# Designing a minibinder against a green algal proteasome subunit

The target was proteasome subunit beta from Chlorophyta.

Target sequence: MIPSRTSHSSSIGPGVVPRGADPAYDEEVKREYDLRKNIPHLGKGSKGRPFSIDPNVGVMTRTQTPYVTGTSVLAVKYKDGVLMACDTLACYGSTKRYKSIQRMKLVGKYTVVGFTGELSDFDYISTLLDELEMTDFCQDDECPRTPKEIYNYLVRVMYNRRNKFDPLWNSLVISGWDYVEKKPFLGCVGMIGQHYVDDHVATGFGNHLARPLFRESWKEEMTEQEAEKLLKSALLSCVMRDKQMMNKFQLSKITADGPGEISEPFAIDTRWGYENYVNPTKYAPGAW

Starting binder: GHRVKFRFDDDDISDDDIIELIIEVLRRLIPDLSEEFVERLRKRLRREMHDGRLKVKVRYKNYVIRIAYKLYDDGRGMLEISIKREN

Here is the predicted structure of the unmutated complex.
């Protein structure tokens, strides 16, 4: 475990060198063994250690301007767990480029990670999370990583990339159930490594459009129904004001009963959204 | 116990290539691996392989073997094999 999980591959940050304009990265990729050629050499490799390929070898892009991005992610704790929601849209500038992407990822049984920002950078983060989950499966010591451990890992990833002046262009929301401490977890980490934990979080424009509603209406011991209503009210407020959001959403739920669930896409009825608005106009969702 | 990880970036790798790699790793790390078990394992791995993904736990004598594999559409992939003894 320790040699395969050493912090030099994950905690020092992403070992992947930006490609394209980096000749050293291209040479590193060329040293990667063809899998079929490596089969005969496994029995004849170095003594004292099973053969392994550097887990940080791979194709990476350096994001200096975001290309295709997702907007706000919202989440709230409630008495039995955590709800998270976002739309299914990724935009290229003012163009609604991809309208049916899943922007939340289940990690193991008890964690969901959602993203704002660059889609390709979250694809990279997703491969890191997949590796952690595969390692937990293979370890099988009944101690899979908790949401807080995933959060702390992602804080280190984001911080290390920022320190190399090659940040991942994301804000991440980490929600889940801590099966050790028997309580919900909710945290947020941003592009430069800024991070916090709270009972409710929002990213992007959601900080202005949703957090005030959460501060006003969130309470301890909310039922799932109350938390869902609050979250949908915030989504409605966001979709009516954010031109980079569409009225097509997914909601995730995590409780002690796991595994976590991500809903099928749904729309919110905007025709009588008066109770969630100061102004009761009939602003049809232009972002449909 | 033993743990072996592979990362690769090659879209020419077939499901059968991965299955044979898994078997070769096990032959290397488990003394006297029987051909009867190898044939049963090969059949099970083919059955469990789905959409470039594999997640299997098997037992052989006093060994517990865990295998996890994922292949992405762009040809990147990851494979991890764990072999532990139960005493």
């Amino acid at each position: 475990m320790i040699p395969s999980r050493t912090s030099h591959s994950s905690s020092i940050g992403p070992g992947v060198v930006p490609r394209g304009a980096d000749p050293a990265y291209d040479e590193e990729v060329k040293r990667e063994y063809d899998l079929r050629k490596n089969i005969p050499h496994l029995g004849k490799g170095s003594k004292g250690r099973p053969f392994s390929i550097d887990p940080n070898v791979g194709v990476m892009t350096r994001t200096q301007t975001p290309y295709v991005t997702g907007t706000s992610v919202l989440a709230v704790k409630y008495k039995d767990g955590v709800l998270m929601a976002c739309d299914t849209l990724a935009c290229y500038g003012s163009t609604k480029r991809y309208k049916s992407i899943q922007r939340m990822k289940l990690v193991g049984k008890y964690t969901v990670v959602g993203f704002t920002g660059e889609l390709s950078d979250f694809d990279y983060i997703s491969t890191l999370l997949d590796e952690l989950e595969m390692t937990d499966f293979c370890q099988d010591d009944e101690c899979p990583r908790t949401p807080k451990e995933i959060y702390n890992y992602l804080v280190r990833v984001m911080y290390n990339r920022r320190n190399k002046f090659d940040p991942l262009w994301n804000s991440l929301v980490i929600s889940g159930w801590d099966y050790v401490e028997k309580k919900p977890f909710l945290g947020c980490v941003g592009m430069i490594g800024q991070h916090y934990v709270d009972d409710h979080v929002a990213t992007g424009f959601g900080n202005h459009l949703a957090r005030p509603l959460f501060r006003e209406s969130w309470k301890e011991e909310m039922t799932e129904q109350e938390a869902e209503k609050l979250l949908k009210s915030a989504l409605l407020s966001c979709v009516m004001r954010d031109k980079q959001m569409m009225n097509k959403f997914q909601l995730s739920k995590i409780t002690a009963d796991g595994p976590g669930e991500i809903s099928e896409p749904f729309a919110i009825d905007t025709r009588w959204g008066y109770e969630n608005y100061v102004n009761p106009t009939k602003y049809a969702p232009g972002a449909w | 116990g033993h743990r072996v990880k592979f990362r690769f970036d090659d879209d020419d790798i077939s499901d059968d290539d991965i299955i044979e790699l898994i078997i070769e790793v096990l032959r290397r790390l488990i003394p006297d691996l029987s051909e009867e078990f190898v044939e049963r394992l090969r059949k099970r791995l083919r059955r469990e392989m789905h959409d470039g993904r594999l997640k299997v736990k098997v037992r052989y004598k006093n060994y517990v073997i865990r295998i996890a594999y994922k292949l992405y559409d762009d040809g990147r992939g990851m494979l991890e094999i764990s072999i532990k003894r139960e005493n």

None of these binders was made or assayed, so every structure and binding effect here is a prediction.

## The loop and the face of the sheet

The first round made the binder swap D12E, and computed binding was essentially unchanged. This loop position had lacked a steady partner, and the longer glutamate reached target K47. As the pose shifted, binder F8 and I13 met target F51, but binder L21 and E24 left target I39. Gains and losses may have offset each other, and the starting design remained the baseline.

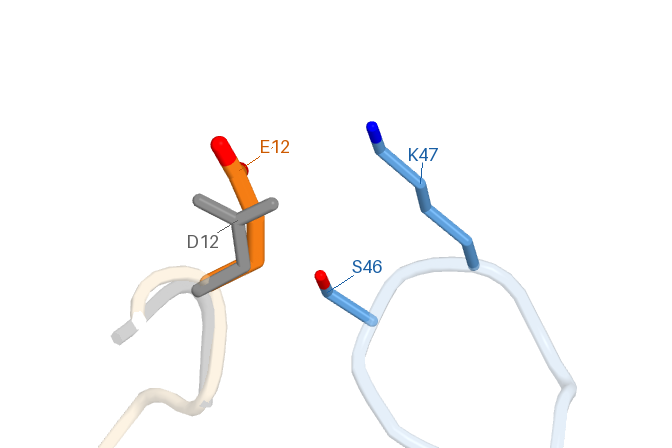
D12E beside target S46 and K47, with the old side chain gray, the new one orange and target residues blue. Dashes in these pictures mark polar contacts in a single prediction; the text goes by what most predictions agree on, which may be fewer bonds.

With H2T+A68L+L79V, the design ranked worse. Binder A68, on strand 3, had rested against target M134 and F137. In the new, different pose, neither L68 nor V79 had a steady contact, and T2 only grazed target G58. Leucine may have been too bulky at 68, though the swaps were not tested separately. All were dropped.

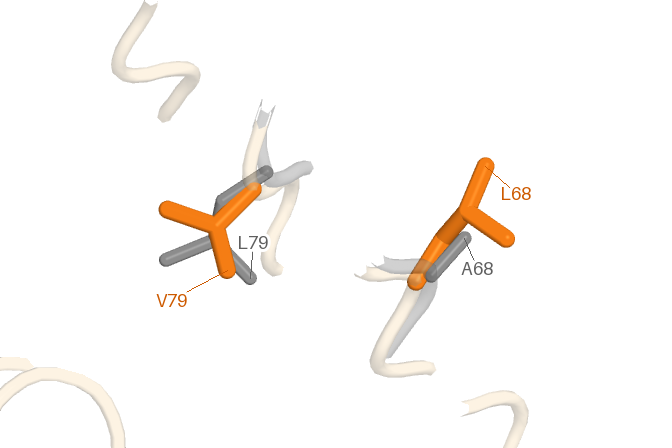
A68L and L79V, with no target residue near enough to draw.

Round 3 combined D12S+D17N+Y72A, and computed binding went down sharply. No reliable pose emerged. Of these binder residues, only Y72 had held steady contacts, lying against target T127 and hydrogen-bonding to target D130. Alanine can replace neither the ring nor the hydroxyl, which made it a plausible cause. The baseline stayed.

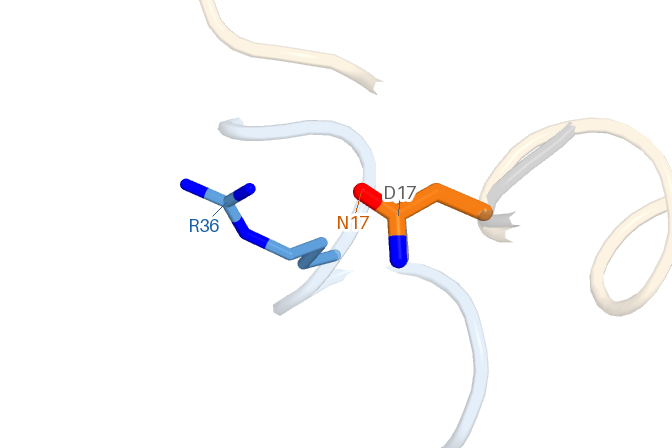
D17N near target R36, with the variant laid onto the earlier pose.

K5L+F8M+Y72K was expected to be a far weaker binder. It could not be placed with confidence and was discarded. The swaps removed both the tyrosine at 72 and the salt bridge from binder K5 to target E131, and either loss could have mattered.

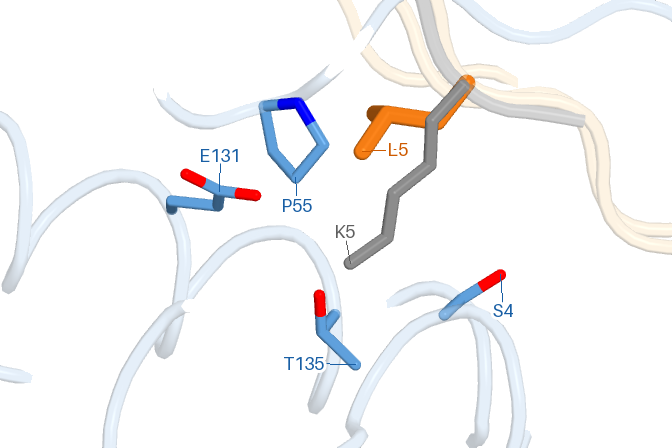
K5L, laid onto the earlier pose, with target S4, P55, E131 and T135.

Next came D17N+Y69K+S82T, which ranked far worse and was also set aside. Again the binder found no dependable position. Its S82, on strand 4, had hydrogen-bonded to the backbone of target C138, where a branched threonine might fit poorly. Alternatively, a charge replacing the largely noncontacting Y69 might have disturbed the binder's fold. D17N, shared with round 3, could not be excluded either.

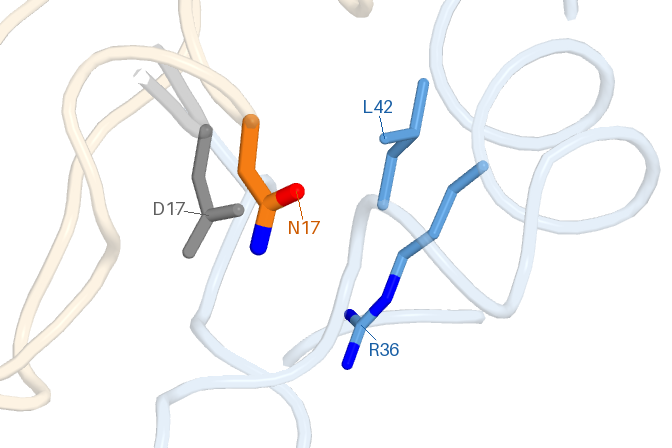
D17N with target R36 and L42.

## Helix 1 and the strands

In round 6, E24P made the modelled interface deteriorate. Binder E24 had leaned on target I39, whereas proline only brushed target N38 in a shifted pose. Proline lacks a backbone amide hydrogen and probably distorted helix 1. The glutamate was kept.

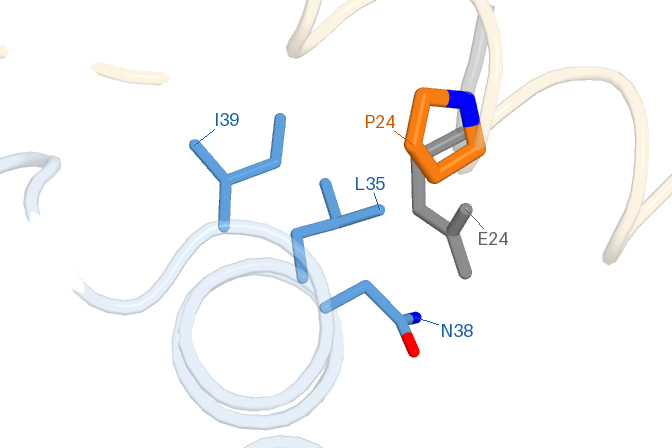
E24P with target L35, N38 and I39.

The strand 2 swap K55W was predicted to stabilize the complex. Lysine had reached only target F137, while tryptophan spread across target E133, M134 and F137. Its broad ring plausibly covered this largely nonpolar stretch of helix better. The pose also shifted, giving salt bridges from binder R3 and D12 to target E28 and R49, respectively. Binder I13 met target F51, and binder L21 and E24 left target I39. This design became the baseline.

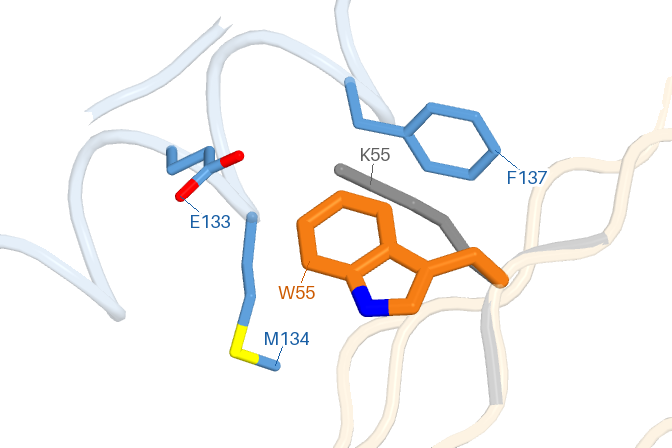
K55W with target E133, M134 and F137.

K5E+W55Y+E80I ranked about level with it. Binder position 5 traded a salt bridge to target E28 for contact with target S7. The smaller Y55 kept target M134 and F137 but lost E133, and I80 gave up a hydrogen bond to target T135 while reaching M134. Opposing effects may have cancelled, and none of the swaps was adopted.

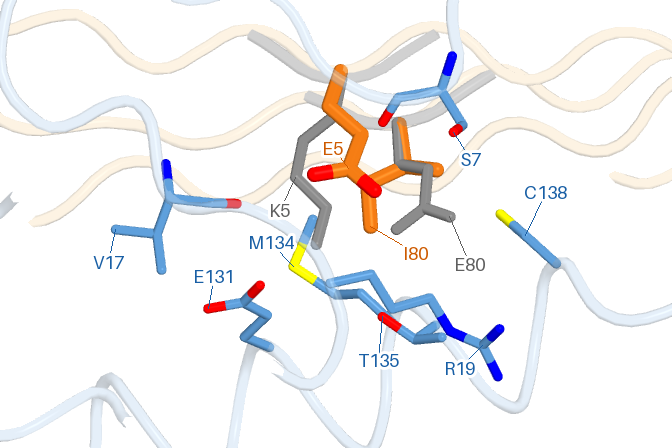
K5E and E80I with nearby target residues, including S7, E131, M134 and C138.

Round 9 paired R7Y+E80I, and computed binding went up. Binder R7 had formed a salt bridge with target E131 and a backbone hydrogen bond with target D54. Tyrosine instead lay against target I53, P55 and E131, hydrogen-bonded to E131, and paired its backbone with target S52. It thus offered a nonpolar ring while still supplying the acid with a partner. On strand 4, I80 replaced a charged side chain with a hydrophobic one beside target M134 and C138. Neither swap was tested alone, and both were carried forward.

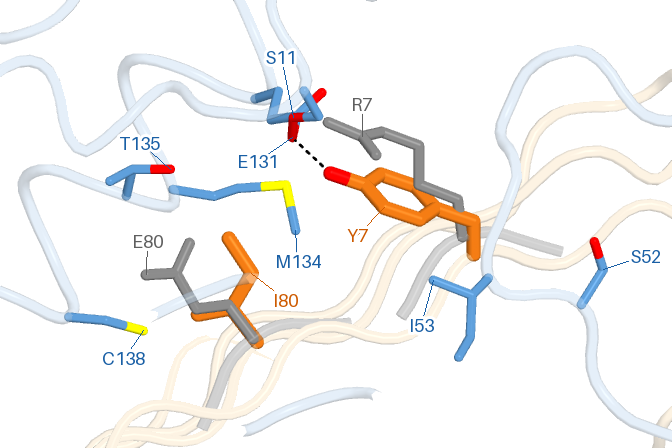
R7Y and E80I with surrounding target residues, including S52, I53, E131, M134 and C138.

## The rim of the interface

V25I left the ranking about where it was. The extra carbon on the binder's helix 1 just reached target I39, apparently too lightly to matter, and valine stayed.

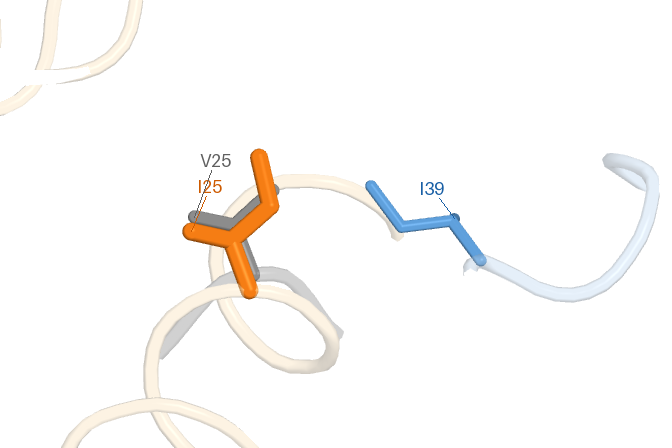
V25I beside target I39.

For V56A, too, computed binding held steady. Both side chains at this strand 2 position only skimmed target F137. Binder D12 gained a hydrogen bond to target S46 and binder K70 met target M134, without evident benefit. The baseline was retained.

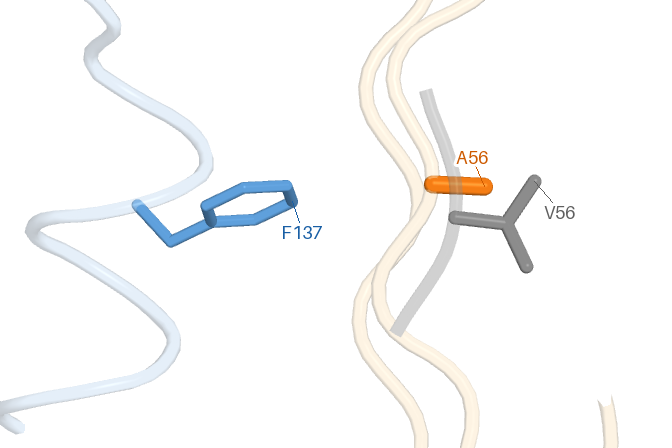
V56A beside target F137.

Round 12 introduced R3L, and the modelled interface improved. Arginine on the binder's strand 1 had made a salt bridge with target E28 and a hydrogen bond with target Q139. Leucine had only glancing contact with those residues and with target T135 and C138, so its own contacts did not explain the gain. The benefit may have been indirect, since binder K5 now hydrogen-bonded to target T135, and binder K70 and K84 settled against target M134 and Q139, respectively. R3L joined the baseline.

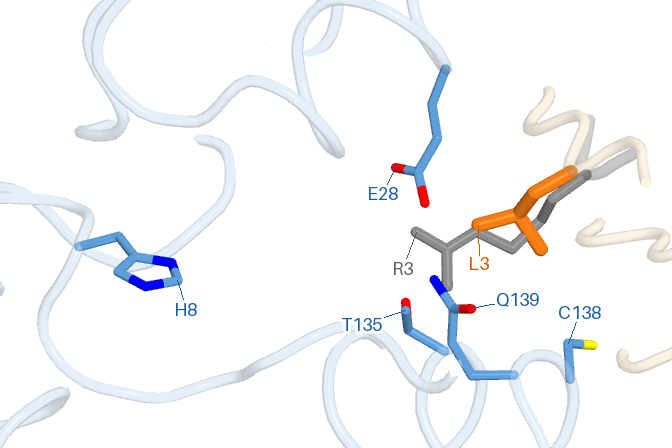
R3L with target H8, E28, T135, C138 and Q139.

L21H was expected to bind about as strongly as that baseline. Like leucine, histidine sat against target L42 and F51, and in a shifted pose it added a hydrogen bond to the L42 backbone. That bond may merely have repaid the cost of burying a more polar group. The swap was not taken up.

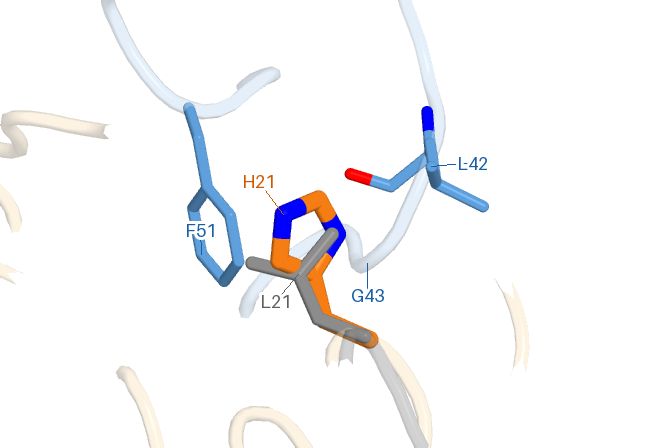
L21H with target L42, G43 and F51.

Back in the binder's loop, D12P made no clear difference to the ranking. Aspartate had by then formed a salt bridge with target K47, while proline had no steady partner, suggesting that the bridge contributed little. D12 remained.

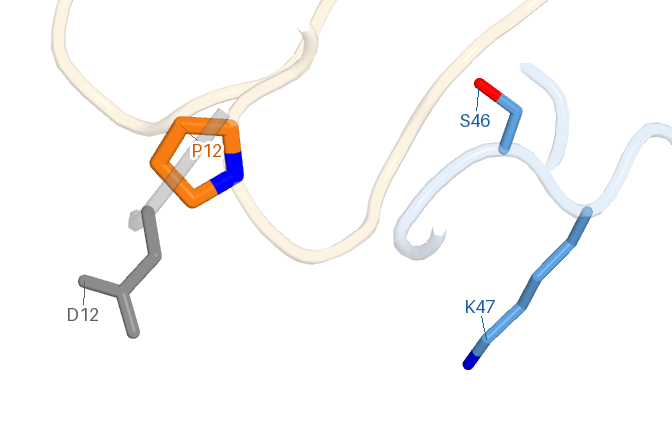
D12P with target S46 and K47.

## Strand 1 and its neighbors

In round 15, L3N+K5L+I80M was predicted to destabilize the complex. Binder K5 had engaged target E32, formed a salt bridge with E131 and hydrogen-bonded to T135. Leucine cannot make those side-chain bonds and scarcely reached the two acids. Binder N3 had no steady contact, although M80 extended to target E131. In the shifted pose, binder K70 and K84 also lost packing. The missing lysine was a plausible but unproven cause, and the set was rejected.

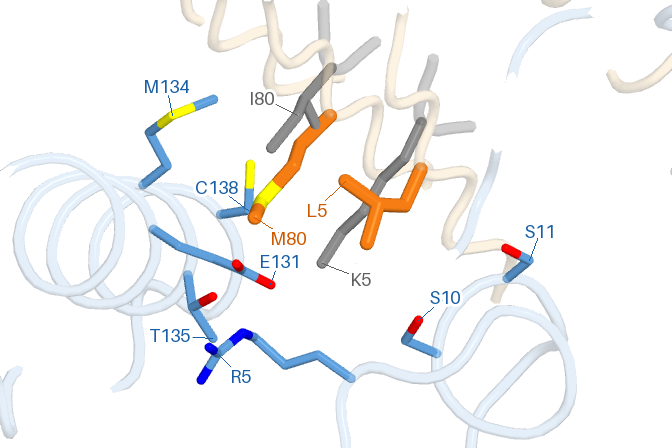
K5L and I80M with nearby target residues, including E131, M134, T135 and C138.

R28K, on helix 1, ranked about the same as the baseline. Arginine had lain along target L35, N38 and I39, whereas lysine met target Y33 and N38 as the pose moved. Either long, basic side chain seemed acceptable, and arginine was kept.

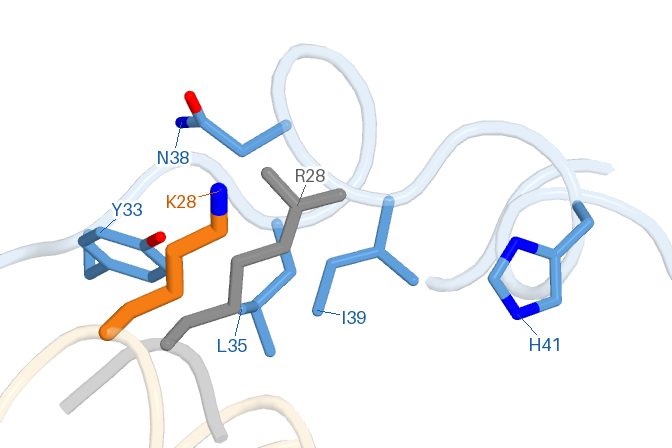
R28K with target Y33, L35, N38, I39 and H41.

With F8W+L21H+Y69M, computed binding went up. Each new residue kept its predecessor's partners: W8 met target F51, H21 met target L42 and F51, and M69 only grazed target M134. The pose shifted, however, bringing binder F6 against target F51 and I53 and binder L3 against target Q139. Because L21H alone had been neutral, the gain probably involved one of the other swaps or the combination, perhaps through closer enclosure of target F51. All were kept.

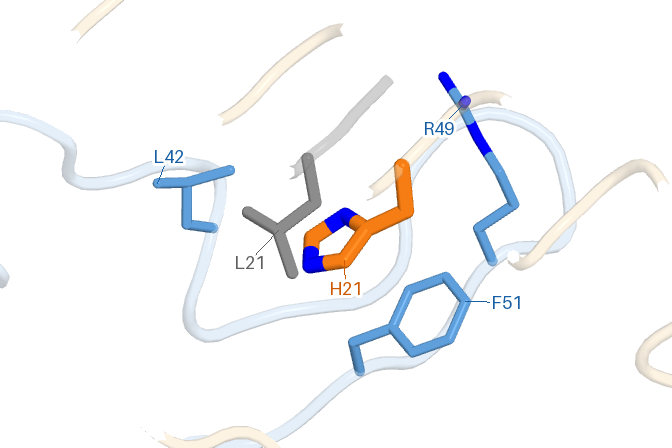
L21H with target L42, R49 and F51.

## The assembled interface

That design was the best overall. It carried R3L+R7Y+F8W+L21H+K55W+Y69M+E80I, ranked far better than the start, and had a confidently modelled interface.

Final binder: GHLVKFYWDDDDISDDDIIEHIIEVLRRLIPDLSEEFVERLRKRLRREMHDGRLWVKVRYKNYVIRIAMKLYDDGRGMLIISIKREN

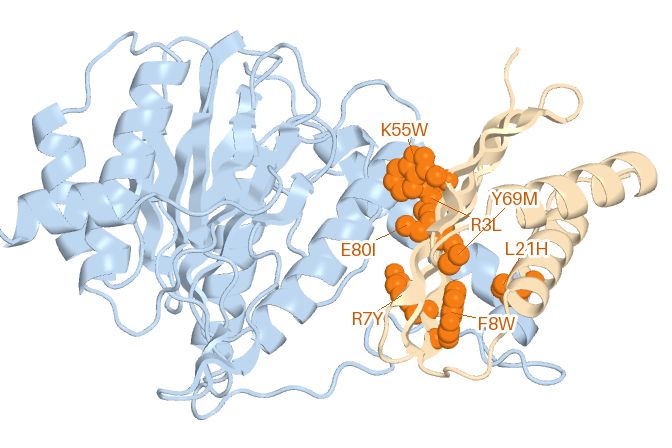
The final complex, with the target pale blue, the binder pale orange and the changed side chains as orange spheres.

The predictions favored covering two nonpolar areas of the target. Along the helix bearing target M134, F137 and C138, they favored a broad aromatic at binder position 55, accompanied by hydrophobic M78 and I80 and a small A68. Around target L42, F51 and I53, the best design placed the rings of binder F6, Y7, W8 and H21, with Y7 also pairing backbones with target S52.

Polar partners bordered these areas. Binder K5 and Y7 served target E131, binder K70 and Y72 served target D130, and binder S82 and R66 bonded to target C138 and D140, respectively. Peripheral salt bridges seemed dispensable: leucine was preferred to arginine at binder position 3, and position 12 tolerated glutamate or proline.

The predictions argued against proline at binder position 24. Less certainly, because these swaps came only in groups, they argued against replacing Y72, putting leucine at 5 or 68, and introducing D17N, Y69K or S82T.